# Reading a nanobody interface on an Acinetobacter regulator

The surface this nanobody covers is made of a loop near the target's N terminus and adjoining stretches of helix, with a mix of hydrophobic, polar and charged side chains. The target is a helix-turn-helix transcriptional regulator from Acinetobacter, and the sequence may represent only one domain of it.

Target sequence: MGVMHKFDIDPRISPKQFMELLGCKTTCFYGKIKRGEIKKPYYDGKKITYWHASYVKEIVEKNKLLLCTRQI

Starting nanobody (VHH): EVQLVESGGGQVETGGSLRLSCQASGSTSSIFLEAWFRQRPGKEREFVATILSRSGSTTYGSSVKGRFTISRDNAKSTVYLQMNSLKPEDTAVYYCYALYYDGTSWGQGTQVTVSS

Backbone model:
Amino acid sequence: MGVMHKFDIDPRISPKQFMELLGCKTTCFYGKIKRGEIKKPYYDGKKITYWHASYVKEIVEKNKLLLCTRQI
Amino acid sequence: EVQLVESGGGQVETGGSLRLSCQASGSTSSIFLEAWFRQRPGKEREFVATILSRSGSTTYGSSVKGRFTISRDNAKSTVYLQMNSLKPEDTAVYYCYALYYDGTSWGQGTQVTVSS
């Protein structure tokens, strides 16, 4: 269940942008979706897929936190 | 915390152009992405464009794609929205948005009015 007004004011992130933020190429990225590590995208029409920025940030920050912990 | 200040709004005729600016200050190195939204009279705030801080890659809402361009000058911590081929339906308050490590920020908005 989502909050409709929150979705309307959340910036949209494309698959290309999401892959760039993760440092992950196409095979790795769509593998994560297939395994449920990344949720399926929303659609704008038939061809355009996107995620909400708040979700993307959460996923990217989890990866950065793990990297920071490893480096210490 | 990140503070955002928009500028560049004003009145322009149909078919004209404007460039909006959004200068970020504070913890700007923590900015993850910046975006523009707009609120047309009597409507909810709607997505316009996103730019990623590091890569500069962009995406647009369908209503503005091909007419508007989001860009960034890293040295000035400033994001721009170049608006071309303006129409009366582009009349709105335009808001700058930043998503960063410890939060989000909105600018106060700048009015764009497109006359026929």

Numbering runs sequentially along each chain and follows no antibody scheme. All structures are predicted, and every change in binding comes from a computational model's assessment of those interfaces, not from measurement.

At the start, the binder's framework and nearby CDR residues surround the target loop at Ile9, Pro11 and Arg12. CDR2 lies against the helical target residues Gln17, Glu20 and Leu21, while CDR3 reaches target Ala53 and Lys57. Each round mutates the best design so far, called the parent.

## Round 1: T59K

Binder Thr59, in CDR2, packs against target Gln17. Replacing it with lysine is predicted to be severely damaging. The model cannot place the variant with confidence, so there are no new contacts to read. A long, positive side chain may be a poor fit this close to target Arg12. The starting design remains the parent.

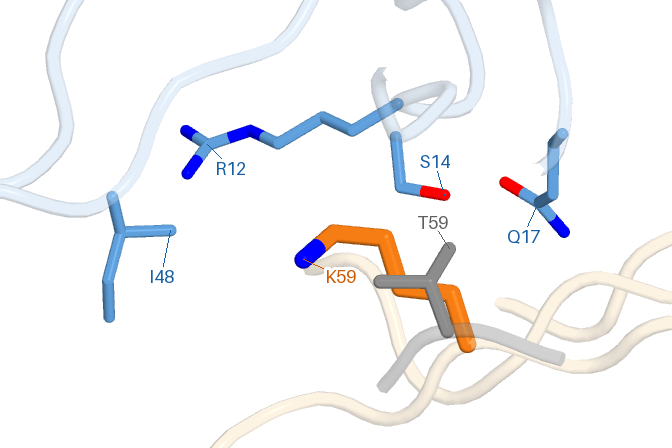
T59K near target Arg12, Ser14, Gln17 and Ile48, with the old side chain gray, the new one orange and target residues blue. Here and below, any dashes link polar atoms that lie close in one sampled model; the text follows the consensus of the predictions, so the two can differ.

## Round 2: S57Q

Binder Ser57, also in CDR2, hydrogen-bonds to target Glu20 and makes a backbone hydrogen bond to Gln17. The predicted effect of glutamine is negative, and the mutation is dropped. Gln57 keeps both bonds and adds packing against target Lys16 and Gln17, while binder Glu44 picks up target Phe7. These contacts do not explain the loss, a reminder that touching more of the target need not help.

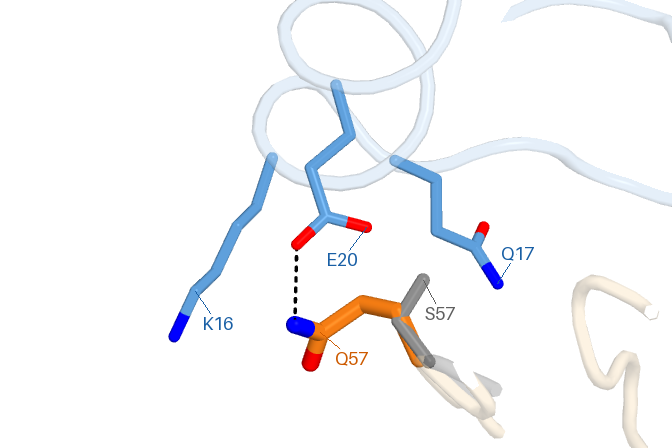
S57Q with target Lys16, Gln17 and Glu20.

## Round 3: L99M

In CDR3, binder Leu99 rests against target Ala53 and Lys57. Methionine is predicted to improve binding, and this variant becomes the parent. Met99 keeps those neighbors and also reaches target Ser54. Its unbranched, flexible side chain probably follows the helix surface more closely than leucine can, while staying hydrophobic.

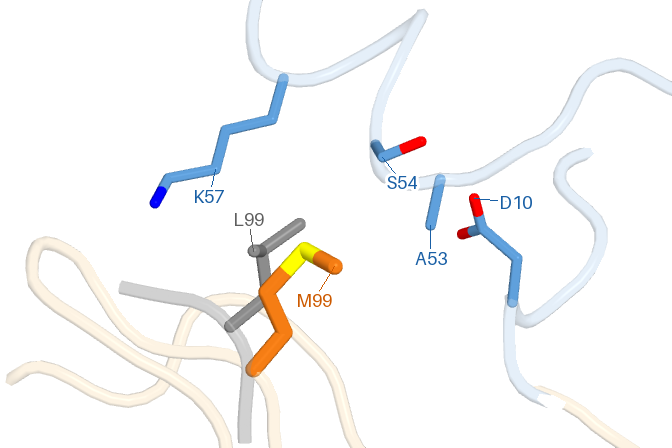
L99M with target Asp10, Ala53, Ser54 and Lys57.

## Round 4: S57H

Histidine now replaces binder Ser57, the hydrogen-bond partner of target Gln17 and Glu20. The change is predicted to impair binding, so serine stays. His57 preserves the bonds and packs on target Lys16. Elsewhere, binder Leu52 gains contact with target Glu20, and binder Phe32 loses Leu21. Taken with round 2, this suggests that serine already does the polar job and extra bulk only disturbs the fit.

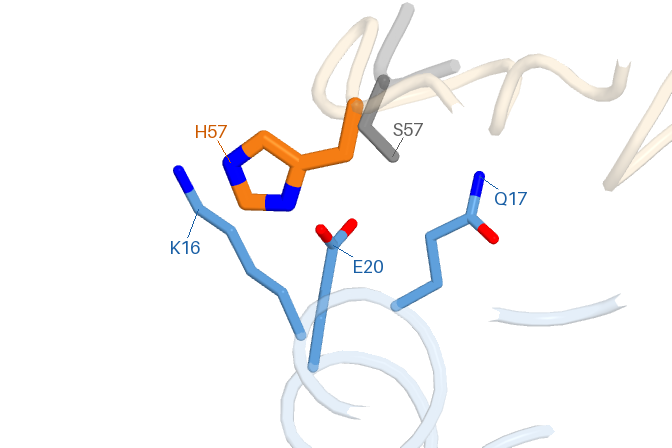
S57H beside target Lys16, Gln17 and Glu20.

## Round 5: S30Y+L52D+M99L

Binder Ser30 in CDR1 has no persistent target contact, Leu52 in CDR2 packs on target Gln17 and Leu21, and Met99 covers target Ala53, Ser54 and Lys57. The combined predicted effect is strongly negative, and the parent is retained. No reliable binding pose emerges. Putting a carboxylate against hydrophobic Leu21 and near acidic Glu20 is a plausible cause, but the three mutations cannot be separated here.

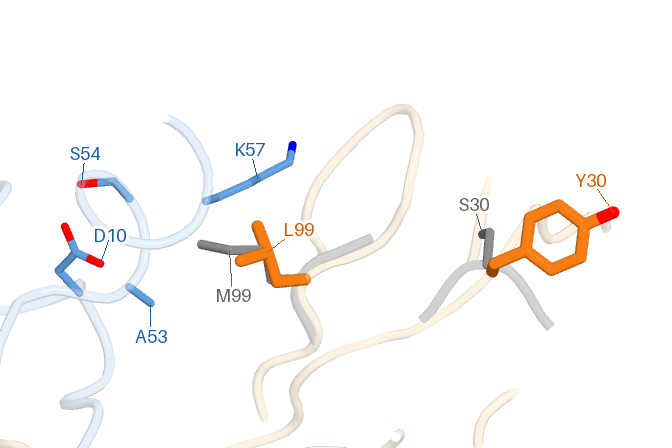
M99L and S30Y, with the variant laid onto the earlier design's pose, and target Asp10, Ala53, Ser54 and Lys57.

## Round 6: F32L+M99L+D102E

Binder Phe32 in CDR1 packs on target Leu21 and Lys57, Met99 lies along Ala53, Ser54 and Lys57, and Asp102 in CDR3 only grazes Lys57. This set is predicted to impair binding greatly and is discarded.

Leu32 holds no lasting contact, Leu99 keeps only Lys57, and Glu102 stays as marginal as the aspartate. Binder Leu52 adds target Glu20. Thinner hydrophobic packing at positions 32 and 99 probably contributes to the loss.

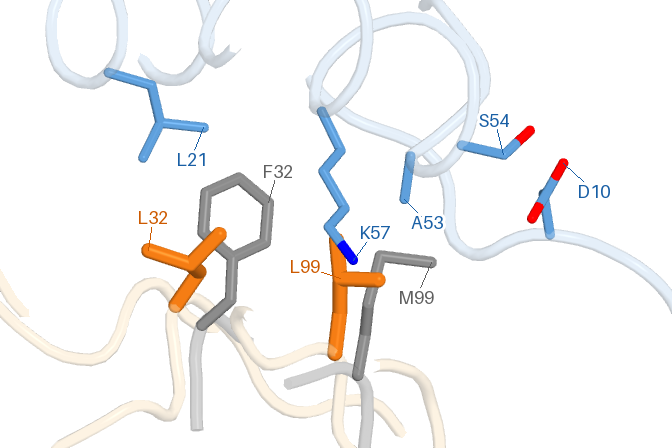
M99L and F32L with target Leu21, Ala53, Ser54 and Lys57.

## Round 7: S55Y+S57H+G103Y

In CDR2, binder Ser55 and Ser57 both hydrogen-bond to target Glu20, and Ser57 also bonds to Gln17. Gly103 in CDR3 just brushes target Lys57. The model predicts a large negative effect, leaving the parent unchanged.

Tyr55 packs on target Glu20 and Leu21, and His57 packs on Lys16 and Glu20 while keeping the backbone bond to Gln17. Neither hydrogen-bonds to Glu20. Tyr103 finds no stable partner, although binder Asp102 forms a salt bridge with Lys57. Leaving Glu20 without its serine partners may be costly, and S57H is already unfavorable alone.

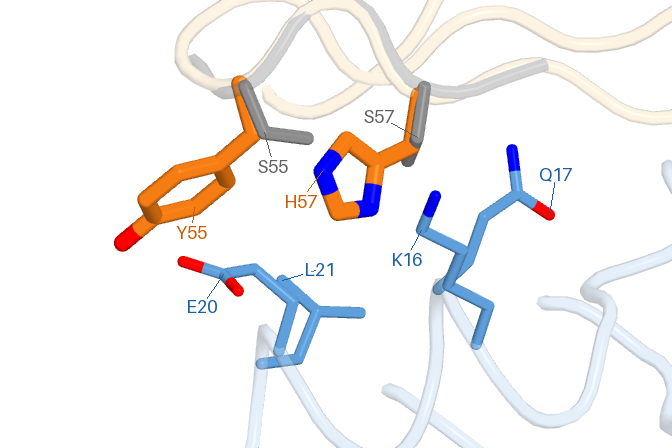
S57H and S55Y with target Lys16, Gln17, Glu20 and Leu21.

## Round 8: F32Y+L52D+Y101D

Binder Phe32 and Leu52 share target Leu21, with Phe32 also touching Lys57 and Leu52 touching Gln17. Tyr101 in CDR3 makes a backbone hydrogen bond to target Lys57. Mutating all three is predicted to be highly damaging, and none is kept. The model finds no dependable arrangement of the complex. Both of Leu21's partners become more polar, which may spoil that hydrophobic patch.

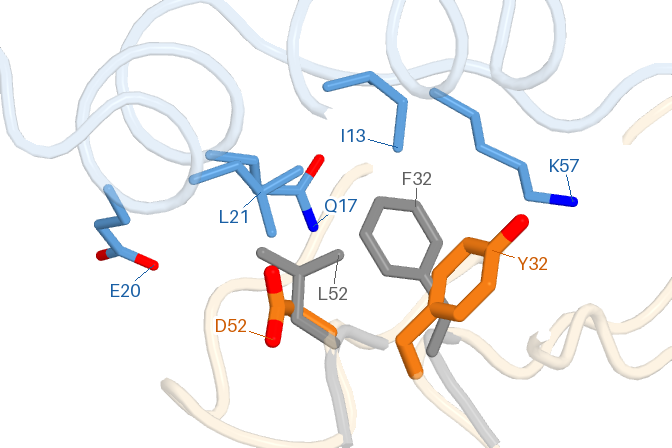
F32Y and L52D, with the variant laid onto the earlier design's pose, near target Gln17, Glu20, Leu21 and Lys57.

## Round 9: T59P

Binder Thr59, which leans on target Gln17, becomes proline. The predicted effect is sharply negative, so threonine stays. Pro59 makes no sustained contact with the target. Proline lacks a backbone NH and restricts the chain's geometry, so it may distort the edge of CDR2 as well as giving up threonine's packing.

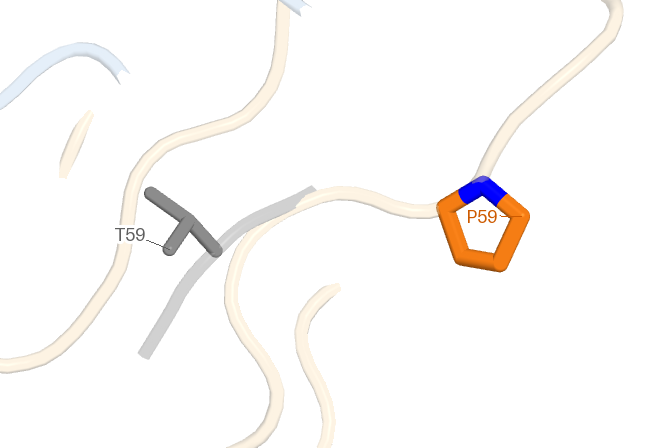
T59P, with the old binder laid onto the new pose and no target residue close enough to be drawn.

## Round 10: L52N

Only binder Leu52 changes here, the residue packed against target Gln17 and Leu21. Asparagine is predicted to impair binding severely and is not adopted. The variant has no trustworthy pose. Asparagine resembles leucine in shape but is polar, so the result suggests that this site needs a hydrophobic side chain. It also makes L52D a stronger suspect in rounds 5 and 8.

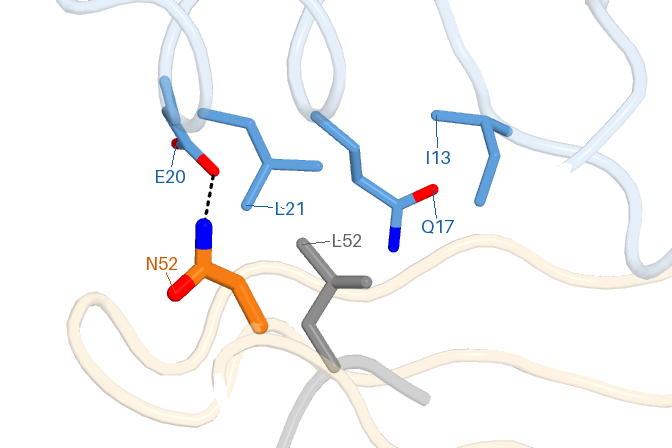
L52N with target Ile13, Gln17, Glu20 and Leu21.

## Round 11: F32Y

A single hydroxyl is added to binder Phe32, whose ring sits on target Leu21 and Lys57. This is predicted to be very damaging, and the parent keeps phenylalanine.

Tyr32 hydrogen-bonds to target Glu61 and loses the original packing. Binder Leu52 gains target Glu20, and binder Thr59 switches from packing on Gln17 to hydrogen-bonding with it. The hydroxyl seems to draw the ring off Leu21, and an exposed hydrogen bond, which competes with water, is probably poor compensation.

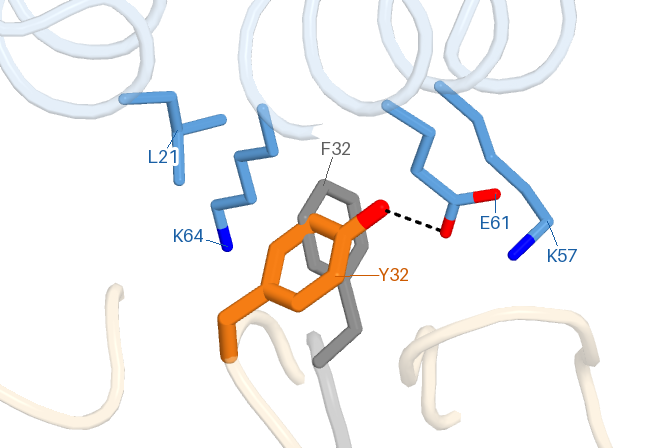
F32Y with target Leu21, Lys57, Glu61 and Lys64.

## Round 12: Y97E

Binder Tyr97, at the base of CDR3, packs on target Pro11. Glutamate is predicted to be tolerated, with essentially no change, so the parent stands. Glu97 still packs on Pro11, and binder Tyr101 picks up target Glu61. The aromatic ring appears dispensable, perhaps because glutamate's methylene groups suffice when binder Leu33, Ala35, Phe37 and Phe47 also surround the proline.

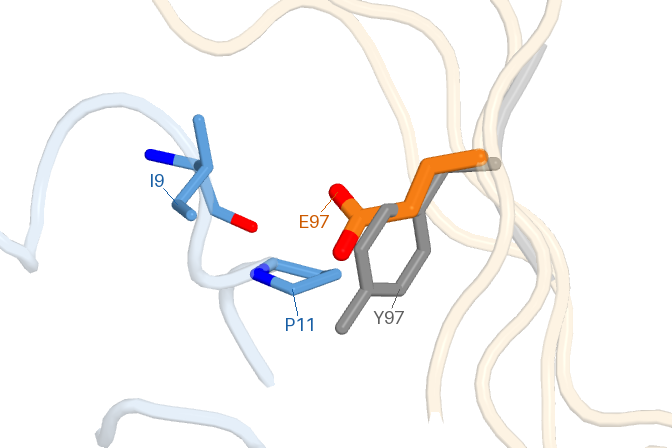
Y97E with target Ile9 and Pro11.

## Round 13: M99L+Y101S+D102E

All three mutations fall in CDR3. Binder Met99 contacts target Ala53, Ser54 and Lys57, Tyr101 has a backbone hydrogen bond to Lys57, and Asp102 touches it faintly. Their predicted effect is negative, and they are set aside.

Leu99 loses Ser54, Ser101 only skims Lys57, and Glu102 has no consistent contact. Undoing round 3 probably accounts for some of the decline, and the lost backbone bond may add to it.

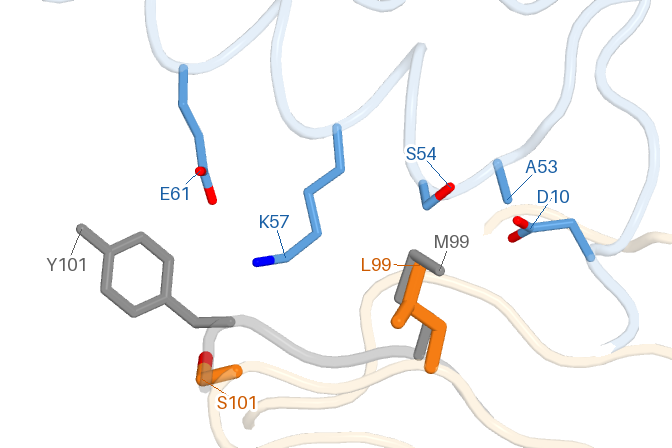
M99L and Y101S with target Ala53, Ser54, Lys57 and Glu61.

## Round 14: T50E+L52Y+Y97W

Binder Thr50 in CDR2 hydrogen-bonds to the backbone of target Arg12, Leu52 packs on Gln17 and Leu21, and Tyr97 lies on Pro11. Together the mutations are predicted to be severely damaging, so the parent carries on. The model cannot settle on a pose. Every replacement is larger than the original, making crowding plausible, and glutamate cannot donate a hydrogen bond as threonine's hydroxyl can.

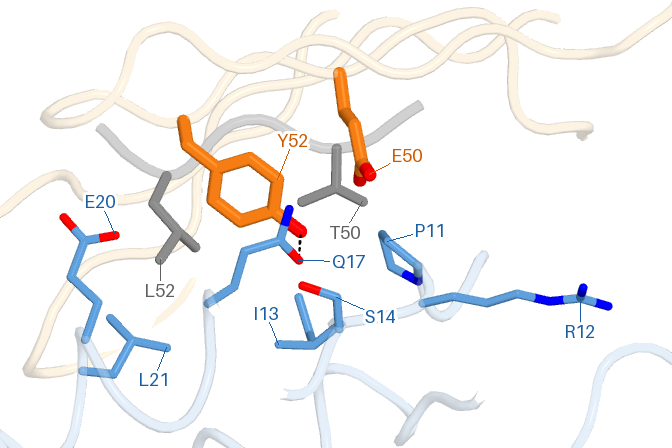
L52Y and T50E with target Pro11, Arg12, Gln17 and Leu21.

## Round 15: L33M+L52F+S55H

Binder Leu33 in CDR1 packs on target Pro11, Leu52 on Gln17 and Leu21, and Ser55 hydrogen-bonds to Glu20. A large loss of binding is predicted, and the variant is dropped. Its placement on the target is uncertain. Phenylalanine keeps position 52 hydrophobic, so size and shape may matter there too, though either accompanying mutation could be responsible.

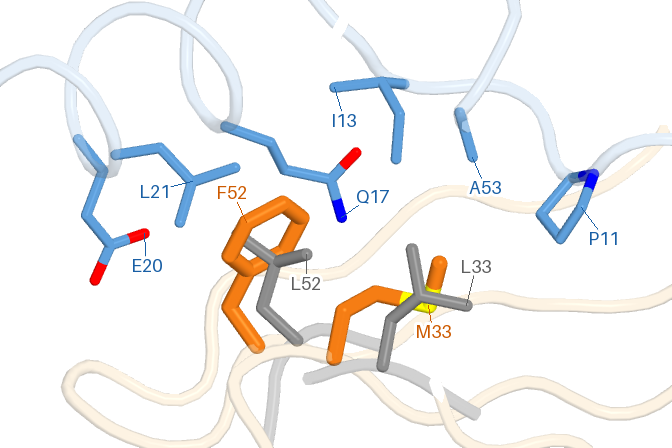
L52F and L33M with target Pro11, Ile13, Gln17 and Leu21.

## Round 16: S55Y+Y101K+T104K

Binder Ser55 hydrogen-bonds to target Glu20. In CDR3, Tyr101 makes its backbone bond to target Lys57, and Thr104 has no regular contact. The combination is predicted to be advantageous and becomes the new parent, with Met99 carried along.

Tyr55 packs on target Glu20 and Leu21 and hydrogen-bonds to the Glu20 backbone. Lys101 preserves the backbone bond to Lys57, and Lys104 lightly touches target Ile9. The tyrosine plausibly extends the cover over Leu21, and the lysines may complement nearby acidic residues, but no variant isolates these effects. S55Y also appears in the unfavorable round 7. Here it is paired with Ser57, so its value may depend on its neighbors.

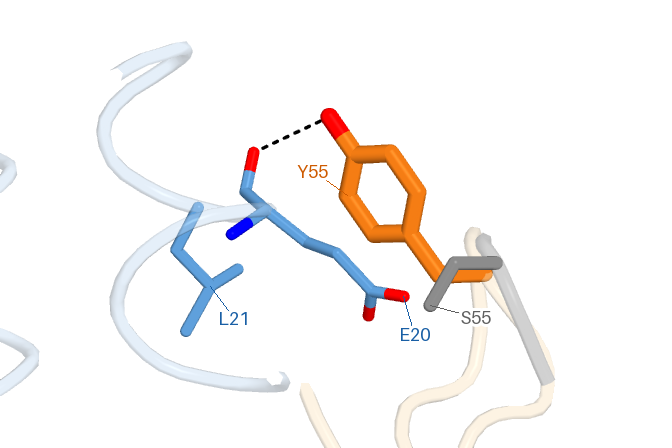
S55Y with target Glu20 and Leu21.

## Round 17: L33D+L52T+Y100I

In the new parent, binder Leu33 packs on target Pro11, Leu52 on Gln17 and Leu21, and Tyr100 in CDR3 makes only glancing contact with Lys57. The predicted effect is heavily negative, and nothing is carried forward. No convincing pose is found. A charge against Pro11 and a smaller, more polar residue against Leu21 could each undermine a hydrophobic contact.

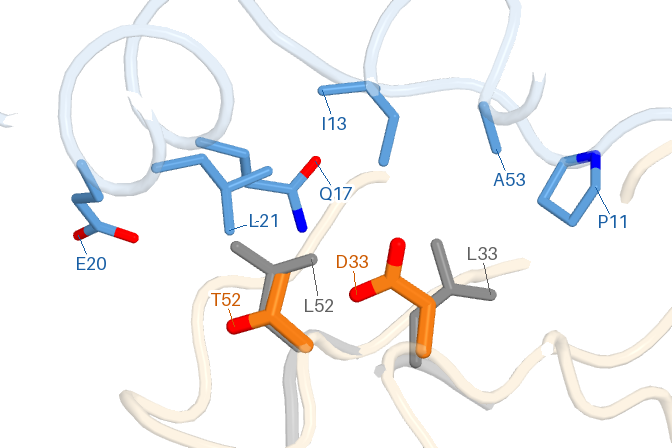
L52T and L33D, with the variant laid onto the earlier design's pose, near target Pro11, Ile13, Gln17 and Leu21.

## Round 18: T59Y

Tyrosine replaces binder Thr59, which still packs on target Gln17. It is predicted to impair binding, and the parent is kept. Tyr59 leaves Gln17 and lies against target Arg12, Ser14, Ile48 and Tyr50. As with lysine and proline, threonine's fit against Gln17 is not reproduced, which suggests that this compact contact is worth more than the ring's wider reach.

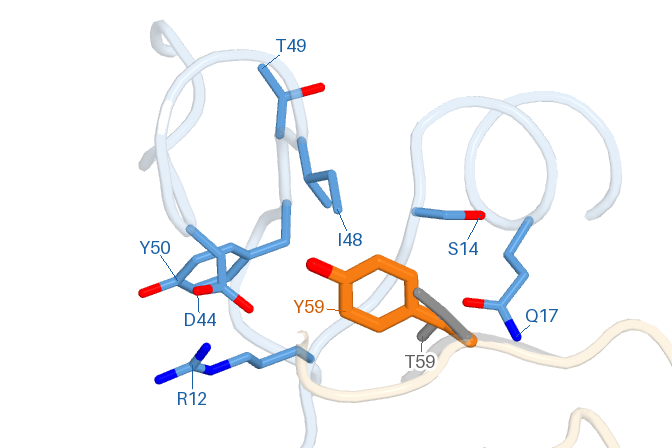
T59Y with target Arg12, Ser14, Gln17, Ile48 and Tyr50.

## Round 19: F32E+T50D+Y55R

Binder Phe32 packs on target Leu21, Thr50 bonds to the Arg12 backbone, and Tyr55 covers Glu20 and Leu21 while bonding to the Glu20 backbone. Making all three charged is predicted to be deeply damaging, so the parent stays. The model gives no credible pose. Removing both rings from Leu21 and the hydroxyl facing the Arg12 backbone could explain this, though their shares are unknown.

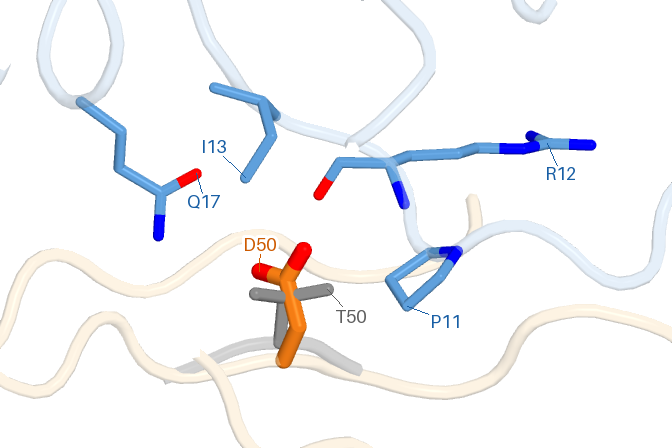
T50D, with the variant laid onto the earlier design's pose, near target Pro11, Arg12, Ile13 and Gln17.

## The resulting design

The best design is the round 16 variant, carrying S55Y+L99M+Y101K+T104K. It is predicted to bind far better than the start, and its interface is modelled with confidence.

Final sequence: EVQLVESGGGQVETGGSLRLSCQASGSTSSIFLEAWFRQRPGKEREFVATILSRYGSTTYGSSVKGRFTISRDNAKSTVYLQMNSLKPEDTAVYYCYAMYKDGKSWGQGTQVTVSS

In this model, binder Met99 packs on target Ala53. The framework also contributes hydrogen bonds from binder Ser62 to target Asp44 and packing from binder Tyr95 on target Met1.

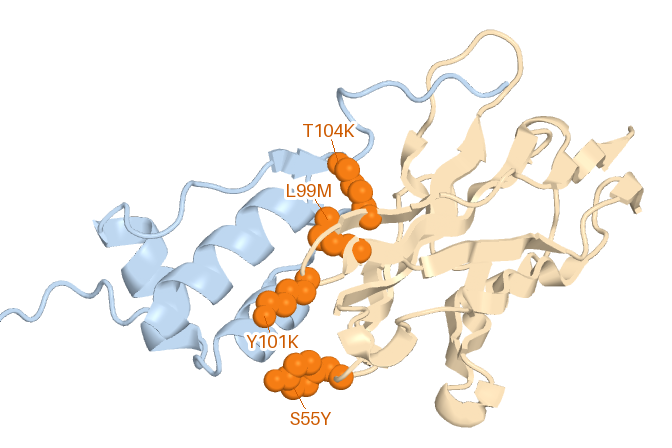
The whole final complex, with the target pale blue, the binder pale orange and side chains that differ from the start as orange spheres.

## What this target wants from a binder

The predictions favor hydrophobic cover over target Leu21, supplied by binder Phe32 and Leu52. Tyr55 joins them in the best design, although it helps only as part of a combination. Around target Gln17 and Glu20, they favor small hydroxyl-bearing residues, Ser57 and Thr59. Against target Ala53, flexible Met99 is preferred to leucine, and position 101 keeps a backbone hydrogen bond to Lys57 with either tyrosine or lysine.

The target's Ile9 to Arg12 loop is held by binder Leu33, Ala35, Phe37, Phe47, Tyr97 and Trp106, with Thr50 bonding to its backbone. Position 97 accepts glutamate. The others are never mutated alone, so the case for keeping their packing and hydrogen bonding rests mainly on the modelled contacts.

The predictions argue against polar replacements at 32 or 52, larger residues at 57, and lysine, proline or tyrosine at 59. On this surface, they favor preserving close, chemically matched contacts over reaching for additional ones.